Reshaping a minibinder for an actinomycete ATP-binding protein

A lone phenylalanine lies among mostly polar and charged neighbours at the binding site of this target, an ATP-binding protein from Actinomycetes. The binder is a helical design of 74 residues.

Target sequence, possibly one domain of the protein: MGVPAGLVVLVGPPASGKTSFVQALIARGQIDASAVVSSDEIRAELYGASPAEAESDAADSRIFEERDRRIVARLSIGRSAVAESTNVTPQARARLIAIARRFNTPVTMLRFDPDVTDLLQQHAERGRPDLTATDVRAYAAIMSRAAGADQLRAEGATGVHDVPGRRQAATPAEAAAHFSFA

Starting binder: MERKERVKKAEKERFERRFGKENFEKAREKFEYYYKKSGSIVEAFFNLFIDLNPDSDYADDFLEFIIRFFSRYR

Predicted complex (target, then binder):
């Protein structure tokens, strides 16, 4: 799969393999670590010492303004950016698409949509302690309801691809090998 | 207070801190309405999310708050 230079948007629930896939891309030299803009990392940078402050609309606005600023900085000089967040709502995706349109740049959506059995196993292994199995099941259903490939194309994605996972017997490195990045 | 009740109290306080006590009660009433109507916890989450219509800057985080709280508090 060829991914053109531009904005790459990862779409998937927690534990769906986004971080492992990105790390495999970096390890294989397919993208620079600096291309990855992670809302979780920005939250930790801004509020890691004061986590109670991170639980406000003002804090979220600051986190996502900073995410957008980093994406804009890369796109403005013709470099690709990878938006690493769940991006499972149309509202979150629309904001990213609007940024890419500002620079007349392609948007590629990469979907991480394991079946619920695999997602639950991956969640149990990763151990995000603040989420229960019920939370994970709800995310899987929301992914299906709000982030289907046809919907992503209708929203204006230039390309939409499913990232192979356990159902395809793919490791993160094997999944990364399916893609070439410009 | 049992462990489950301490977690529920903590999540309620977290929601109230973020969105206000009045908004917590409105969200709870709306969640219960949609859950009764559909019989589906997932449809209740999604319809509540649509009604609350969060800003695009934090829509994904807001959805996670709804999921986490109402899967536990119910």
């Amino acid at each position: 799969m060829g991914v053109p230079a531009g904005l790459v948007v990862l779409v998937g629930p927690p534990a769906s393999g986004k971080t492992s896939f990105v790390q495999a891309l970096i390890a294989r030299g397919q993208i620079d670590a600096s291309a990855v803009v992670s809302s979780d990392e920005i939250r930790a940078e801004l509020y890691g010492a004061s986590p109670a402050e991170a639980e406000s609309d003002a804090a979220d606005s600051r986190i996502f303004e900073e995410r957008d600023r980093r994406i804009v900085a890369r796109l403005s000089i013709g470099r690709s950016a990878v938006a690493e967040s769940t991006n499972v709502t149309p509202q979150a995706r629309a904001r990213l698409i609007a940024i890419a349109r500002r620079f007349n740049t392609p948007v590629t959506m990469l979907r991480f949509d394991p079946d619920v059995t695999d997602l639950l196993q991956q969640h149990a292994e990763r151990g995000r302690p603040d989420l229960t199995a019920t939370d994970v099941r709800a995310y899987a259903a929301i992914m299906s309801r709000a982030a289907g490939a046809d919907q992503l194309r209708a929203e204006g994605a230039t390309g939409v691809h499913d990232v192979p996972g356990r159902r395809q017997a793919a490791t993160p490195a094997e999944a990364a090998a399916h893609f070439s990045f410009a | 207070m049992e462990r489950k009740e301490r977690v529920k109290k903590a999540e309620k306080e977290r929601f109230e801190r973020r969105f206000g006590k009045e908004n917590f009660e409105k969200a709870r009433e709306k969640f219960e309405y949609y859950y009764k109507k559909s019989g589906s916890i997932v449809e209740a989450f999604f319809n509540l999310f649509i009604d609350l219509n969060p800003d695009s800057d934090y829509a994904d985080d807001f959805l996670e708050f709804i999921i986490r709280f109402f899967s536990r508090y119910r």

Every structure and every effect on binding described here comes from computation, not experiment. Each step mutates the incumbent, meaning the best binder so far.

1. Binder D60 hydrogen-bonds to the target's T86–T89 loop, and binder S71 to target D135. Do D60E and S71V leave predicted binding unchanged? No, it falls sharply, and the starting design stays. No reliable bound structure emerges, so lost hydrogen bonds are only a possible cause, and neither mutation can be singled out.

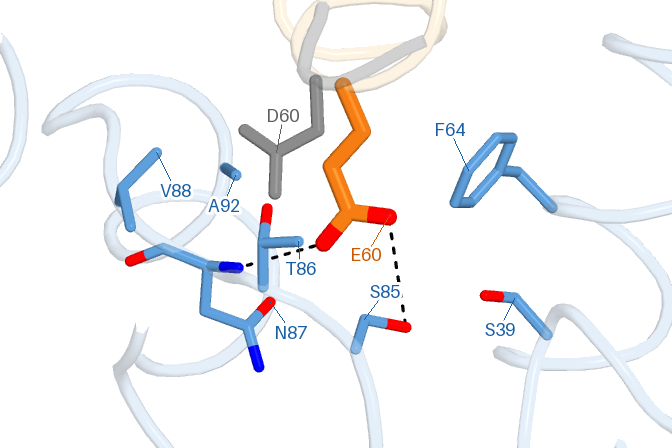
D60E, with the old side chain gray, the new one orange, and target residues including T86, N87 and V88 blue. Each close-up shows one of several predicted models, with close polar atoms joined by dashes; some don't hold up in repeat predictions, and the text doesn't count them.

2. Binder R18 forms salt bridges with target D57 and D60, while binder D61 pairs with target R43 but lies near the like-charged target D60. How do R18K and D61N affect the computed favourability of binding? It rises, and both are kept. Binder K18 retains the salt bridges, and N61 gives up target R43, hydrogen-bonds to target D60 and touches target F64. Relief of acid–acid repulsion plausibly contributes.

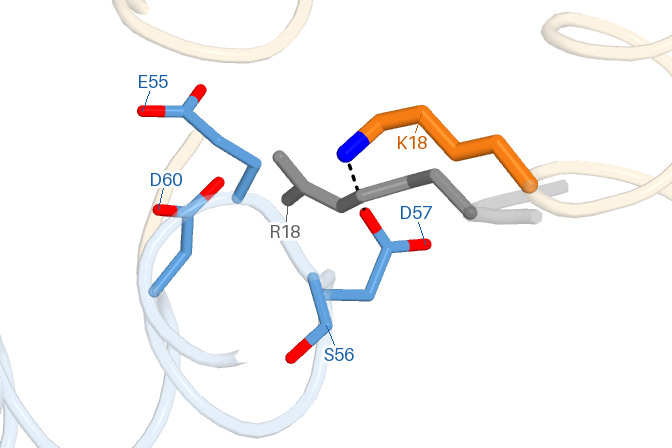
R18K beside target E55, S56, D57 and D60.

3. Binder K18 pairs with two target acids, and binder D57 bonds to target S61 and R95 while sitting near target E65. Would K18H with D57Y be expected to give a better binder? Yes, and it becomes the incumbent. Binder H18 trades the salt bridges for contact with target S56. Binder Y57 lies against target S61, F64, E65 and R95, hydrogen-bonding to the arginine. Broader packing and less repulsion may outweigh the lost charge pairs.

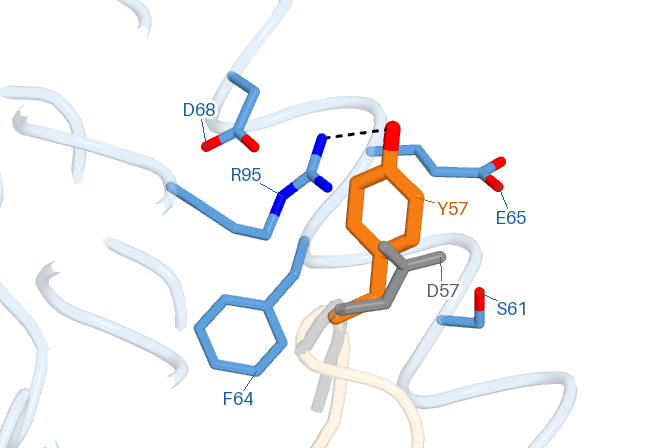
D57Y among target S61, F64, E65 and R95.

4. Binder S40 has no lasting target contact, F46 rests on target P90, R145 and A146, and binder F49 meets target T89 and Q91. Is modelled binding unchanged by S40D, F46H and F49L? No, it improves, and all three carry forward. Binder D40 stays free, H46 hydrogen-bonds to target R145, and binder L49 keeps its neighbours while its backbone bonds to target Q91. The added hydrogen bonds may explain the shared gain.

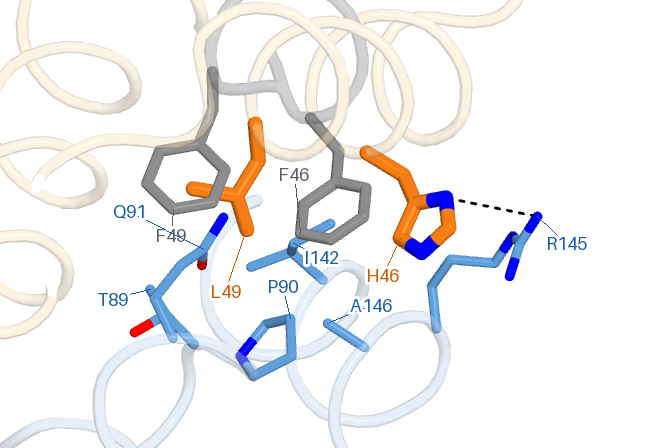
F46H and F49L with target T89, Q91, R145 and A146.

5. Binder E32 does not engage the target, whereas binder D60 holds the target's T86–T89 loop. What do E32D and D60E do to the predicted favourability of binding? It drops steeply, and the incumbent stands. The variant cannot be placed with confidence. Suspicion falls on D60E, which alters an interface residue and also features in step 1.

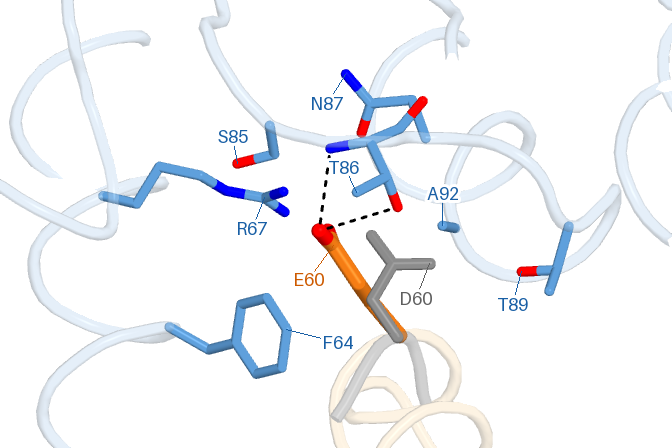
D60E near target T86, N87, T89 and A92.

6. Binder E16 lacks a steady target partner, and binder N61 touches and hydrogen-bonds to target D60. Should ordering E16I with N61S be expected to yield a better binder? Yes, and this is the new incumbent. Binder I16 also lacks a partner, S61 keeps the hydrogen bond, and binder D60 regains packing against target T89 that lapsed in step 4. A smaller neighbour may help that aspartate settle, though E16I could contribute too.

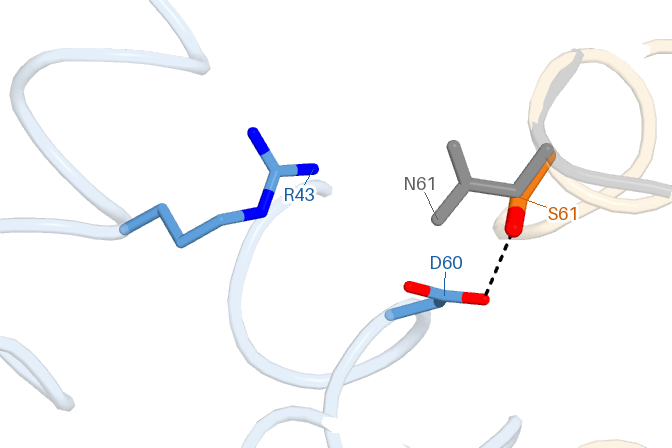
N61S beside target R43 and D60.

7. Binder H18 now touches target E55 and hydrogen-bonds to target S56, D57 and D60, while binder Y57 covers the patch around target F64 and R95. Do H18T and Y57D leave computed binding as it is? No, it weakens greatly, and both are discarded. No dependable complex is available to inspect. Losing the two rings' packing is a plausible cause, but earlier designs dock with aspartate at binder position 57, so that reversion may not explain everything.

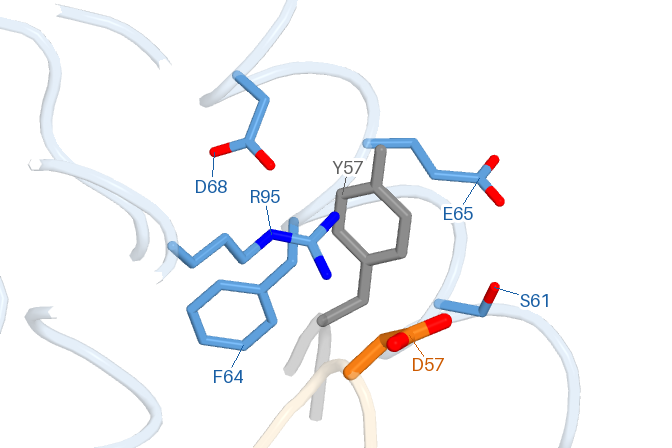
Y57D among target S61, F64, E65 and R95.

8. Binder I66 makes no persistent target contact, and binder S71 hydrogen-bonds to target D135. How is the predicted favourability of binding affected by I66L and S71V? It falls a long way, so the incumbent remains. The binding geometry is uncertain, but valine has no hydroxyl to offer the aspartate, a loss shared with step 1.

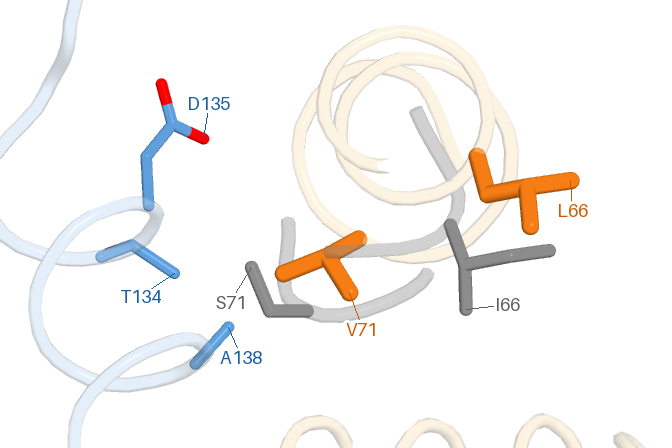
S71V and I66L with target T134, D135 and A138.

9. Binder V42 sits against target A141, I142 and R145, and binder D60 bonds along the target's T86–T89 loop. Would V42I with D60E make a better binder? No, a far worse one is predicted, and neither is kept. Binder I42 touches target A138, A141 and R145. Binder E60 bonds to target T86 and N87 but no longer to V88 or T89, suggesting that the longer side chain fits the loop poorly here.

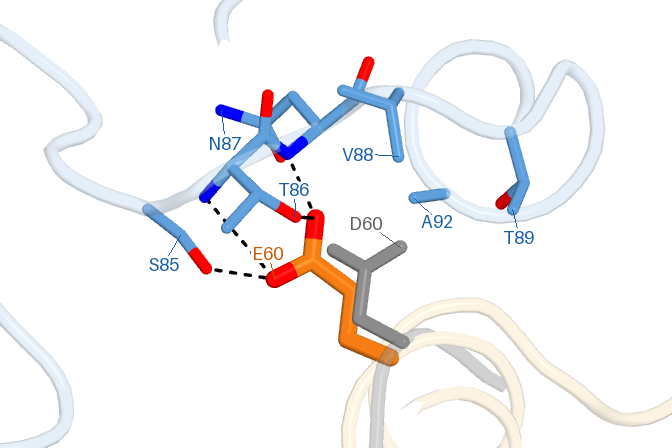
D60E beside target T86, N87, V88 and T89.

10. Binder Y58 leans on target D57 and D60, close to where binder D60 grips the target loop. Do Y58R and D60E leave predicted binding unchanged? Yes, roughly, and the incumbent stays. Binder R58 forms a salt bridge with target D57, and this time binder E60 keeps hydrogen bonds all along target T86–T89. Glutamate seems tolerable when that network survives, although the new salt bridge may also offset a cost.

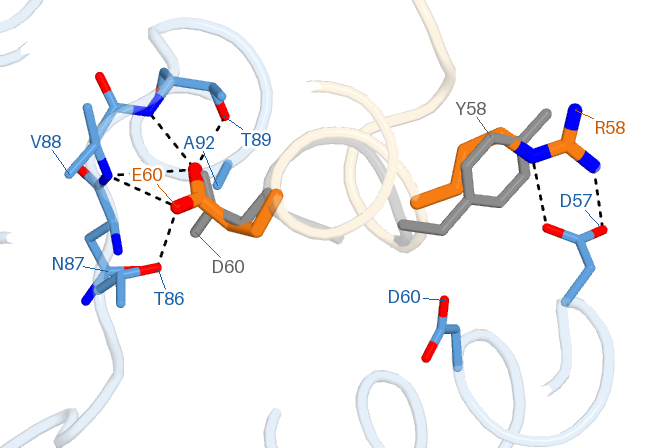
D60E and Y58R with target D57, D60 and T86–T89.

11. Binder Y58 contacts target D57 and D60, and binder S71 bonds to target D135. How does the modelled favourability of binding respond to Y58R and S71V? It declines sharply, and the pair is dropped. Binder R58 again pairs with target D57, but binder V71 only grazes target T134 and A138. Since Y58R is tolerated in step 10, the missing serine hydrogen bond is the likelier cause.

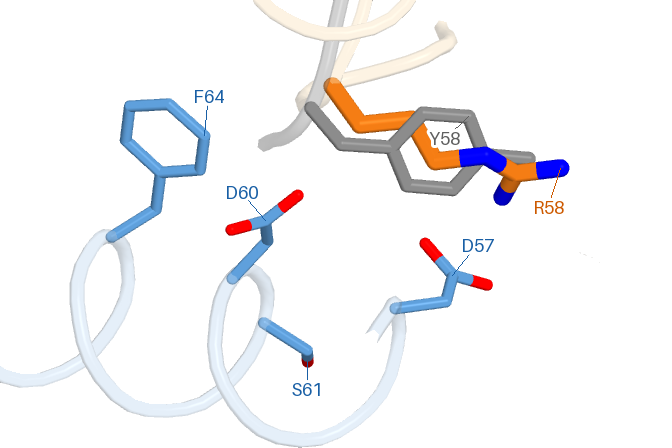
Y58R near target D57, D60, S61 and F64.

12. Binder E2 has no regular target partner, while binder D60 engages target T86–T89. Would ordering E2S with D60E improve on the incumbent? No, predicted binding is far weaker, and the incumbent holds. Binder S2 remains unengaged, and E60 loses the bonds to target V88 and T89. Binder H46 also loses its hydrogen bond to target R145. Both losses echo step 9, pointing to the shared glutamate.

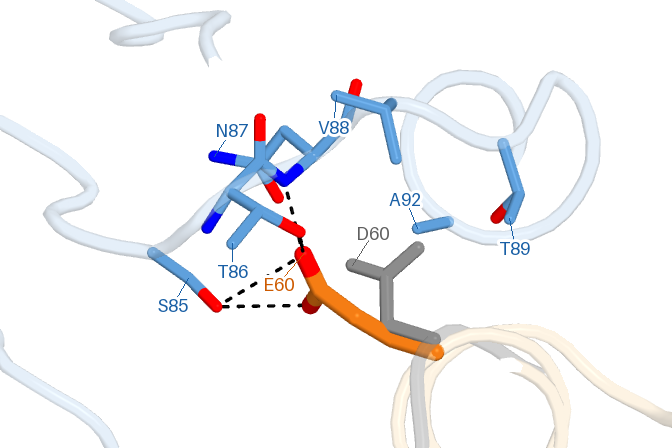
D60E alongside target S85–T89 and A92.

13. Binder I50 has no stable contact with the target, and binder S71 bonds to target D135. Is computed binding the same after I50K and S71V? No, it is much weaker, and neither carries forward. There is no trustworthy complex to examine. The result fits the other S71V variants, though lysine in place of a hydrophobic residue might also disturb the binder's fold.

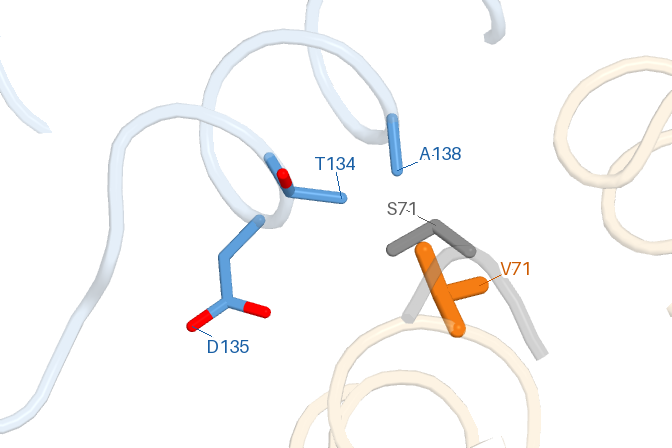
S71V beside target T134, D135 and A138.

14. Binder H46 rests on target R145 and A146, hydrogen-bonding to the former, and binder S56 touches target Q91 and R95. How do H46Y and S56E affect the predicted favourability of binding? It is essentially unaffected, so the incumbent is retained. Both new residues keep the same neighbours, but binder Y46 lacks the hydrogen bond. That bond may be dispensable, or the larger side chains may compensate.

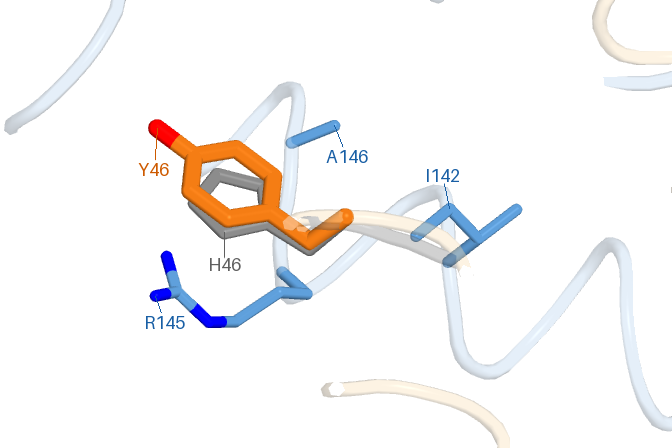
H46Y with target I142, R145 and A146.

15. Binder S56 meets target Q91 and R95, and binder Y57 spans target S61, F64, E65 and R95. Would S56R with Y57Q give a better binder? No, the prediction is far worse, and both are rejected. With no reliable placement, contacts cannot explain the result. Arginine may repel target R95, and glutamine may fail to replace the ring's packing.

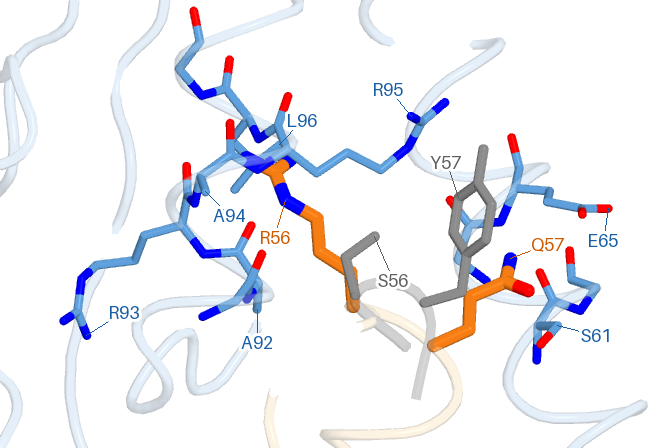
Y57Q and S56R, laid onto the earlier design's pose, with target F64, E65, Q91 and R95.

The best design overall is the incumbent from step 6, predicted to bind far better than the start. Its net mutations are E16I, R18H, S40D, F46H, F49L, D57Y and D61S.

Final binder: MERKERVKKAEKERFIRHFGKENFEKAREKFEYYYKKSGDIVEAFHNLLIDLNPDSYYADSFLEFIIRFFSRYR

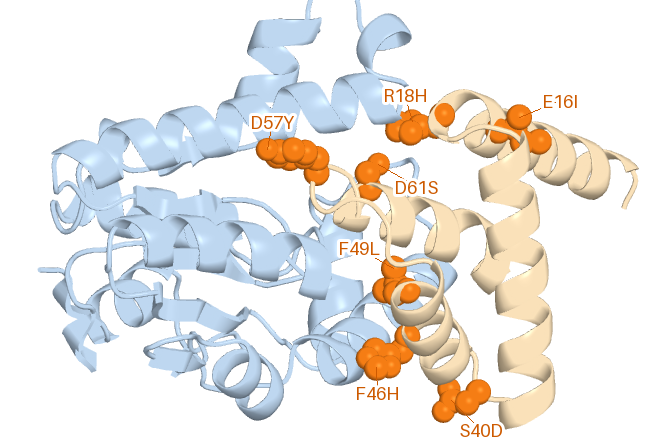
The whole final complex, with the target pale blue, the binder pale orange, and side chains that differ from the start as orange spheres.

The predictions favour aspartate at binder position 60, bonding along target T86–T89, and serine at binder 71, facing target D135. They also favour tyrosine at binder 57, across target F64 and R95, a neutral hydrogen-bonding residue at binder 61, beside target D60, and histidine at binder 18, along target E55–D57. Histidine or tyrosine suits binder 46, against target R145, and leucine suits binder 49, by target T89. Binder E43, E64, R68 and R72 supply salt bridges to target R145, R128, D130 and D135 respectively, though no step tests them.

Because mutations always come in groups, these assignments are inferences. Within the binder, the predictions argue most consistently against valine at 71, and against glutamate at 60 unless the full loop network survives. They also discourage giving up the ring at 57, at least alongside threonine at 18 or arginine at 56.